Side-chain swaps in an antibody Fv directed at a Jeotgalibaca nitroreductase domain

The starting design is an antibody Fv, modelled against a surface made mostly of loops on a nitroreductase domain-containing protein from Jeotgalibaca.

Target sequence: MEFEKVLIQNHPCERFMDVKLTNAQIESVVKAGQSAPILDDLRENFHIAVIRSERALHLLRDSKKEIPEDLVEEMTAGGPVYFIVSVKDHKLAKESIYLYAGIIMGNMQLQATSIFLGYNFASEQKKVELIDTLELKEKLGIPAEFEPVQILKVGYTEEDIKNRKISHGEVFTKIIS

Starting design: VH: QVQLVQSGAEVKKPGSSVKVSCKASGGNINDFVISWVRQAPGQGLEWMGWIIPILDNSNYAQKFQGRVIITADESSNTAYMELNSLKSEDTAVYYCAKNDITISRGGGRLSITPVDIWGQGTMVTVSS VL: DIVLTQTPLSLPVSLGDQASISCRSSQSLLYSNGNTYLHWYLQKPGQSPKLLIYKVSNRASGVPDRFSGSGSGTDFTLKISRVEAEDLGVYFCSQRFNSLRLTFGAGTKLELK

Here is the predicted structure of the unmutated complex.
Amino acid sequence: MEFEKVLIQNHPCERFMDVKLTNAQIESVVKAGQSAPILDDLRENFHIAVIRSERALHLLRDSKKEIPEDLVEEMTAGGPVYFIVSVKDHKLAKESIYLYAGIIMGNMQLQATSIFLGYNFASEQKKVELIDTLELKEKLGIPAEFEPVQILKVGYTEEDIKNRKISHGEVFTKIIS
Amino acid sequence: QVQLVQSGAEVKKPGSSVKVSCKASGGNINDFVISWVRQAPGQGLEWMGWIIPILDNSNYAQKFQGRVIITADESSNTAYMELNSLKSEDTAVYYCAKNDITISRGGGRLSITPVDIWGQGTMVTVSS
Amino acid sequence: DIVLTQTPLSLPVSLGDQASISCRSSQSLLYSNGNTYLHWYLQKPGQSPKLLIYKVSNRASGVPDRFSGSGSGTDFTLKISRVEAEDLGVYFCSQRFNSLRLTFGAGTKLELK
């Protein structure tokens, strides 16, 4: 997809199919996040967790819900993949850390759109505060020192590719010439 | 016109396996989603799983996870369902059914029609 | 998981009667693309199911005008304006929830009094 079209067609998806993503599709989205222009001394302050096992997805959907007894431990989920972006605090660059986290998430959602996958943020999962416990972070593969900041869901969809409607009250902009 | 023709009835002992075939004619299985649904005597319809041959992608009902294997062979235009570790409660008529699938050029957008064509059914009897 | 509840489970009729079969979903079947993936099948004795109605109200090819489907959200109805002998059998509602997974109602047996 042409990049200008990606920007216009970048809108969240409400319905996802239970079709597994390929390793190449997942890697493509991860690489887009990794391509963010993070200063070399700040790269260690970011983490991307890729959640594709059925067991981990049950924890993410409802951390208090018991896992069905007949789930295979490493069974790949039959639907969308979740990407959890987390940050590690930095004394001198705190604001920059969250700005870069936004760029990572933005690149990942644009990449998903560019390869015709659907995405959505936080609309169908727990708030990031619910998974910010030592127990849940360990089970999801998130190191203890990292704080989750956003969850991206990516998957196949039947939703049509549509141009995003421009909202009223666009970002205030002044050109000084 | 698309038709799905299934293999013949089978009598099996508990603990054995059965493999039911579903041959498509009048269409290519790479254009289909093939679903497997069973019906125990006097009972309703129970979904077992599906396969999308062109994506090499399958999904199973949790009840059958670990016991069912659904595959497809493009060269023979045939889908298969294998059910292992058979029990008497697996006695049923097994159906394959299809709907059409179209995949966008980028591979991430799907267009899927309703399930419209069913095979004739295969009776599998599990008894001592 | 979505549960489809059909009523009645048995519907005795005389030929020429109007018949009405209900299917209720445990949650809304309206998807963001504007479609409602609620379908109706007829299984005649000794036969496989056949598609009658797709997406609530659309008749499949070859299905007579006496069959009609209606409803929205969670409540759906199949009507037969004048029952004929060939209409006897078991009617199932079906849906696919966010996926290709199929869910079926328990069935409604349409039979002669």

Numbering is sequential along each chain and follows no antibody scheme. Binder residues are marked heavy or light, and all others belong to the target. In CDR-H2, heavy W50 rests against target D18 and V19. CDR-H3 runs beside target Y156 to I161, with heavy R109 and heavy L110 supplying packing and hydrogen bonds. Light Y31 lies against target R15, while light R96 and light R101 form salt bridges with E158 and D18, respectively. All structures and outcomes are computational predictions, and none has been confirmed by experiment. Each step is compared with the baseline, the best design up to that point.

1. Heavy W50→Y is computed to be strongly unfavorable. The tryptophan covers target D18 and V19, whereas the tyrosine variant cannot be placed reliably on the target. The smaller ring may fail to fill the space of the indole, although there are no new contacts against which to check this.

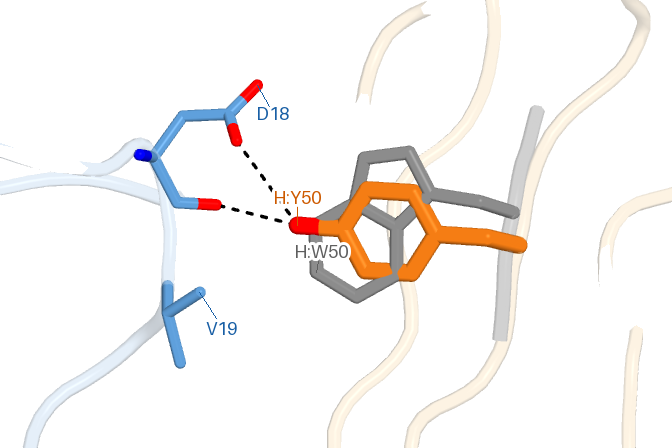
Heavy W50→Y beside target D18 and V19, with the old side chain in gray, the new one in orange and target residues in blue. Only one of the repeated predictions is pictured each time, with dashes for its possible hydrogen bonds; the description keeps to bonds found in a majority of the models.

2. For heavy L110→I + light N33→D, the computed effect is strongly unfavorable, and no dependable pose emerges. In the baseline, heavy L110 packs against target M17 and Y156 and pairs its backbone with that of T157, while light N33 has no consistent partner. Branching nearer the backbone could disturb that pairing, but the added negative charge may also be responsible.

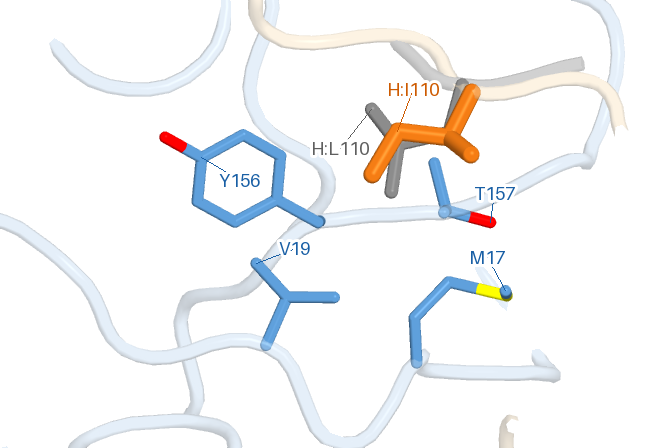
Heavy L110→I with target M17, V19, Y156 and T157.

3. Light Y31→D is computed to be favorable and enters the baseline. The aspartate keeps the tyrosine's packing against target R15 and adds a salt bridge, suggesting that a complementary charge suits this arginine better than a neutral ring. Elsewhere, the backbone of light F97 gains a hydrogen bond to R15, and heavy N57 settles against K20.

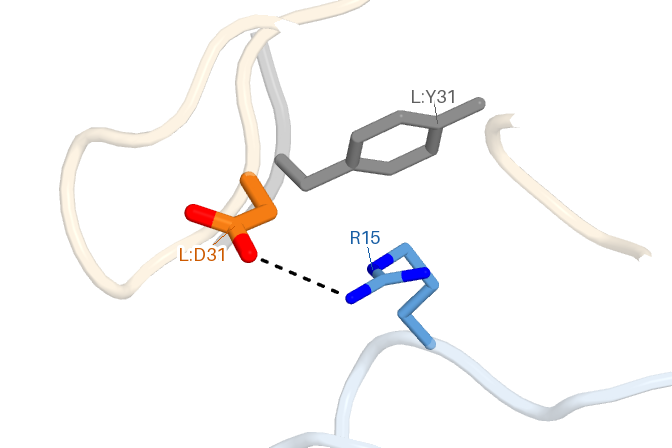
Light Y31→D next to target R15.

4. The pair heavy R109→I + light Y37→K is computed to be highly unfavorable, leaving the Fv without a credible placement. Heavy R109 hydrogen-bonds to the target backbone at F116, L117 and E159, a role that a short, nonpolar side chain cannot fill. Light Y37 packs and hydrogen-bonds with target R15, which a lysine might repel. Either swap could account for the result.

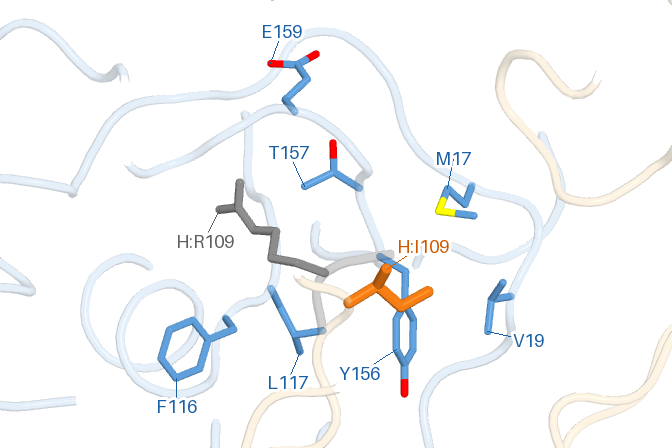
Heavy R109→I among target residues including F116, L117, T157 and E159.

5. Heavy L55→D has a favorable computed effect and is carried forward. The leucine only grazes target V19 and Y156, whereas the aspartate packs against Y156 and forms a hydrogen bond with it. The Fv shifts, so that heavy I52 and heavy N57 also engage Y156 and the latter reaches T22. Heavy W50 leaves D18, and some contact with K20 is lost. The closer fit around Y156 appears to outweigh these losses.

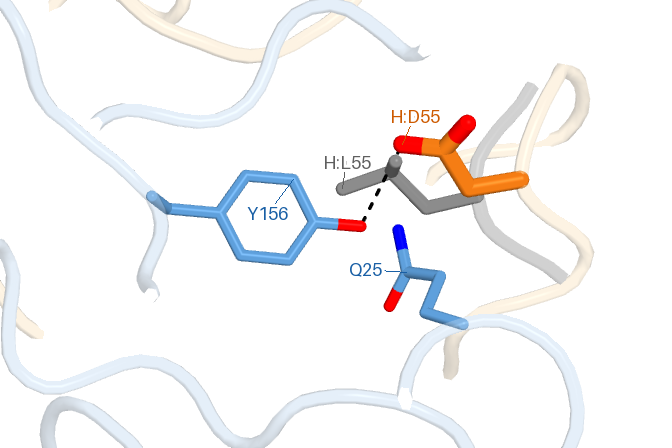
Heavy L55→D with target Q25 and Y156, the old binder superimposed on the new pose.

6. Together, heavy D55→H + heavy N57→E are computed to be strongly unfavorable. Both original residues hydrogen-bond to target Y156, and heavy N57 also meets T22 and the backbone of K20. The variant has no trustworthy pose. Larger side chains plausibly disrupt this compact polar network, though their separate effects are unknown.

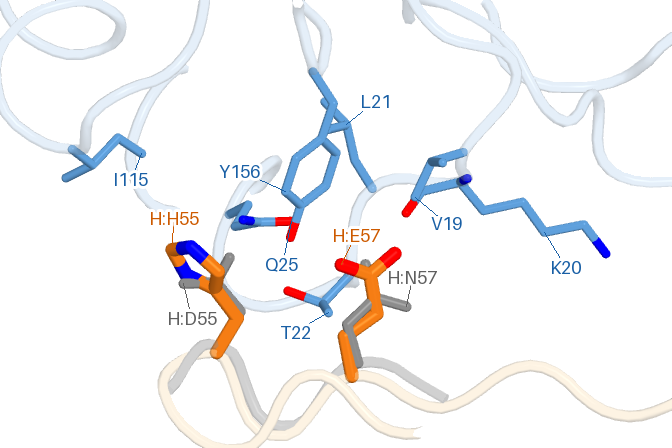
Heavy D55→H + heavy N57→E near target K20, T22 and Y156, the variant laid onto the earlier pose.

7. Heavy G107→A is computed to be neutral, so the baseline stands. The glycine brushes target F116 and I161, and the alanine is similarly peripheral to E159 and I161. Heavy R105 also comes near the like-charged target K5. The added methyl group seems to be tolerated without finding useful packing.

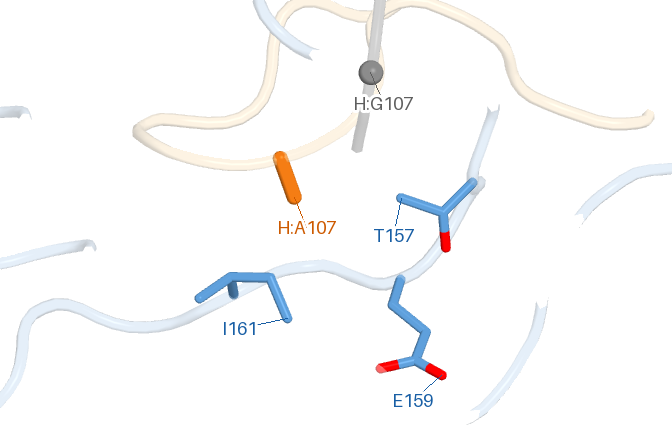
Heavy G107→A with target T157, E159 and I161, the old binder overlaid on the new pose.

8. With heavy I52→F, the computed effect is unfavorable. Both side chains lie against target Y156, and the variant even adds a hydrogen bond from heavy D55 to Q25 and packing of heavy R109 against E159 and D160. The contacts do not explain the decline, although the larger, rigid ring may fit less comfortably.

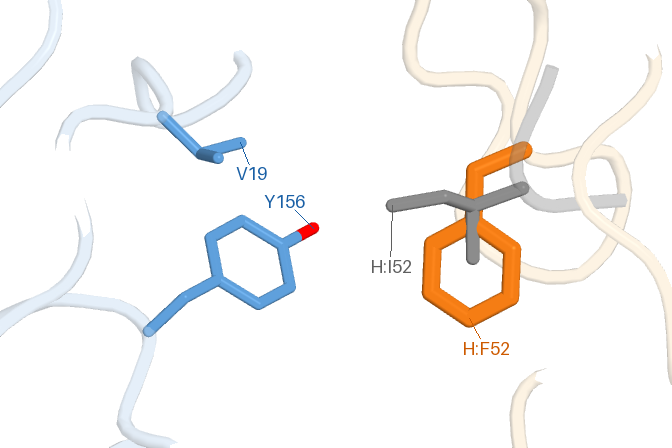
Heavy I52→F beside target V19 and Y156.

9. Heavy R105→L + light N98→W is computed to be unfavorable. Heavy R105 has no persistent contact, while the leucine's backbone hydrogen-bonds to target Q9. The tryptophan retains the backbone pairing of light N98 with D18 and spreads over R15, F16 and M17. These gains leave the outcome unexplained, and show that more contact need not improve a design.

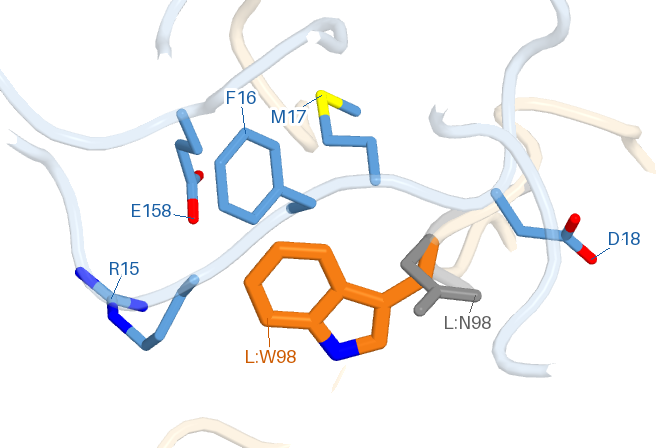
Light N98→W with target R15, F16, M17, D18 and E158.

10. The combination heavy I54→R + heavy I112→F is computed to be favorable, and both swaps join the baseline. Heavy I54 has no stable partner, and the arginine only skims target I115 and F116. The phenylalanine keeps the isoleucine's packing against M17 and E158, and its backbone regains a hydrogen bond to E158 seen in the starting design. Further hydrogen bonds link heavy S104 to D160 and the backbone of heavy G106 to Q9 and D160. A better-seated CDR-H3 is a reasonable inference, but neither swap can be credited alone.

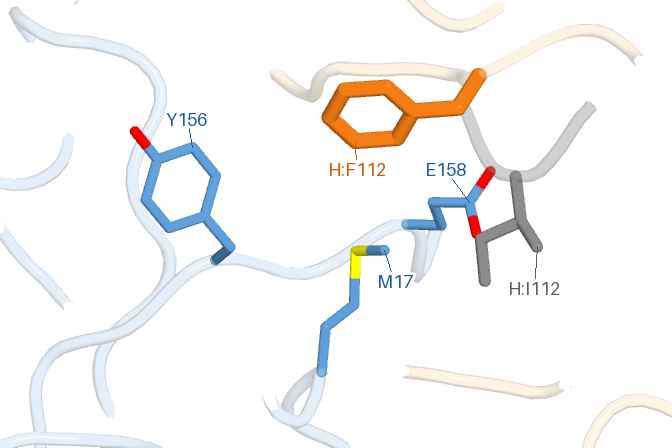
Heavy I112→F with target M17, Y156 and E158, the old binder superimposed on the new pose.

11. A neutral effect is computed for heavy S111→H + light Y37→R, and neither is kept. Both original residues make only glancing contact with target E158. The histidine hydrogen-bonds to D160 and the E158 backbone, and the arginine forms a salt bridge with E158. However, heavy S104 and heavy G106 lose their bonds to D160, heavy L110 leaves Y156, and light D31 approaches the like-charged E158. Gains and losses apparently cancel.

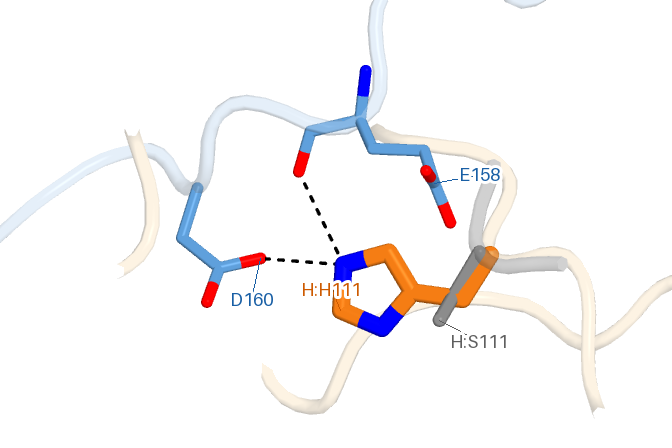
Heavy S111→H beside target E158 and D160.

12. Heavy S104→G is computed to be neutral, and the serine stays. Glycine gives up the serine's packing and hydrogen bond with target D160, while backbone bonds from heavy G106 to D160 and from heavy G108 to Q9 also disappear. These interactions therefore seem to add little to predicted binding.

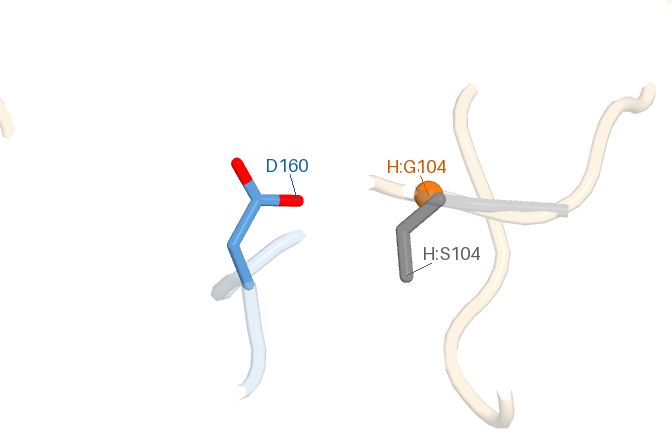
Heavy S104→G next to target D160.

13. The computed outcome of heavy R109→N + light R96→F is unfavorable. The asparagine still meets target T157 and the backbone of E159, but lacks the arginine's reach to I161 and the H11 backbone. The phenylalanine forfeits the salt bridge of light R96 with E158 and finds no lasting replacement. Packing also rearranges, with heavy R54 meeting F116 as heavy I103 and heavy L110 leave it. Lost reach, lost charge pairing or both may underlie the decline.

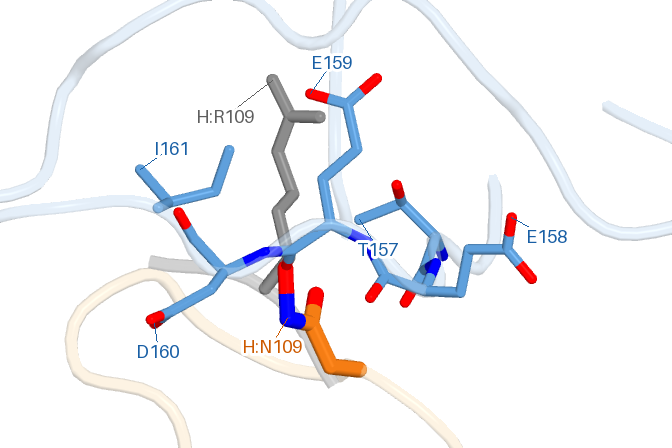
Heavy R109→N along target T157 to I161, the old binder overlaid on the new pose.

14. Heavy R105→E is computed to be neutral and is not adopted. The arginine scarcely reaches target D160, whereas the glutamate hydrogen-bonds to it through the backbone and forms a salt bridge with K162. Its carboxylate also lies near that of D160, and light S32 loses a hydrogen bond to R15, which may offset any benefit.

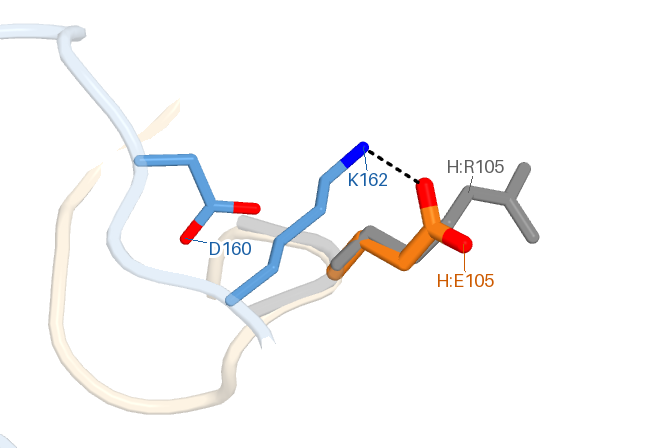
Heavy R105→E with target D160 and K162.

15. For heavy G108→R, the computed effect is unfavorable. The arginine packs against target F116, but the glycine's backbone hydrogen bond to Q9 is lost. So are the bonds from heavy S104 and heavy G106 to D160, and from heavy R109 to the E159 backbone. Since step 12 sheds similar Q9 and D160 bonds at no evident cost, the likelier cause is a disturbance of the loop around heavy R109.

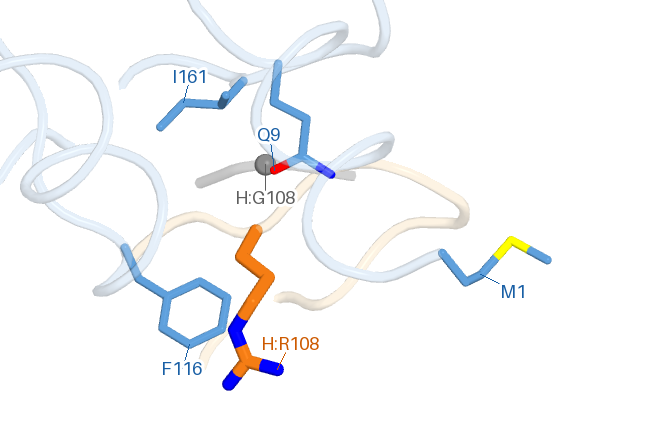
Heavy G108→R among target M1, Q9, F116 and I161.

16. Heavy R105→S is computed to be neutral, leaving the baseline unchanged. The serine turns a marginal contact with target D160 into a hydrogen bond, while light N33 loses its bond to R15. With arginine, glutamate and serine faring alike, this position appears largely indifferent to charge.

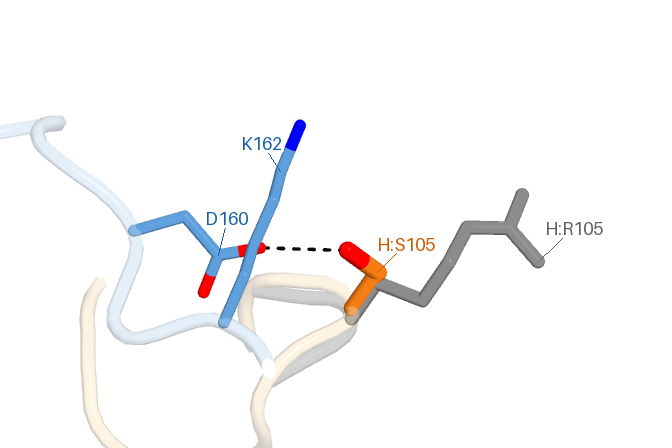
Heavy R105→S beside target D160 and K162.

The best design overall is the baseline set at step 10, carrying light Y31→D + heavy I54→R + heavy L55→D + heavy I112→F. It is computed to be far more favorable than the start, and its interface is predicted with confidence.

Final design: VH: QVQLVQSGAEVKKPGSSVKVSCKASGGNINDFVISWVRQAPGQGLEWMGWIIPRDDNSNYAQKFQGRVIITADESSNTAYMELNSLKSEDTAVYYCAKNDITISRGGGRLSFTPVDIWGQGTMVTVSS VL: DIVLTQTPLSLPVSLGDQASISCRSSQSLLDSNGNTYLHWYLQKPGQSPKLLIYKVSNRASGVPDRFSGSGSGTDFTLKISRVEAEDLGVYFCSQRFNSLRLTFGAGTKLELK

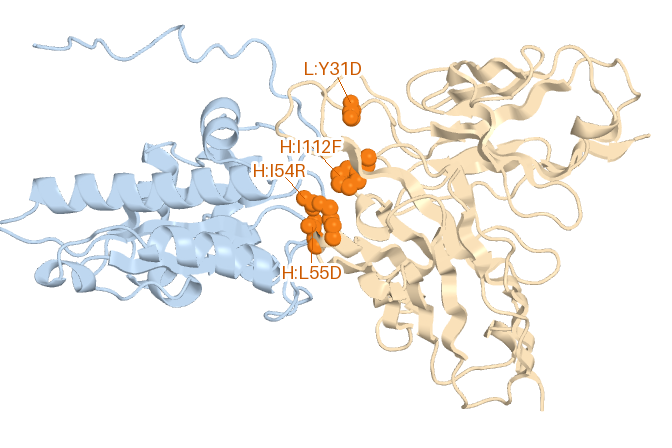
The whole final complex, with the target in pale blue, the binder in pale orange and side chains that differ from the start as orange spheres.

The predictions favor a binder that engages both the target loop from R15 to K20 and the stretch from Y156 to I161. Around Y156, they prefer short hydrogen-bonding side chains, heavy D55 and heavy N57, beside the aliphatic heavy I52, with the broad ring of heavy W50 over V19. In CDR-H3, the favored arrangement has a long hydrogen-bond donor at heavy R109, a leucine at heavy 110 against F116 and Y156, and an aromatic ring at heavy 112 over M17 and E158. The basic light R96 complements E158. The evidence for these CDR-H3 positions and for light R96 comes only from paired swaps. Near target R15, aspartate is preferred to tyrosine at light 31, although in the final model it is the neighboring light S32 and light N33 that hold this arginine.

The predictions disfavor tyrosine at heavy 50, phenylalanine at heavy 52, arginine in place of heavy G108, and the joint enlargement of heavy D55 and heavy N57. Heavy 104, 105 and 107 tolerate the single swaps tried but gain nothing from them. Extra contacts toward target D160 and K162 thus appear to matter less for predicted binding than a close chemical fit around Y156 and R15.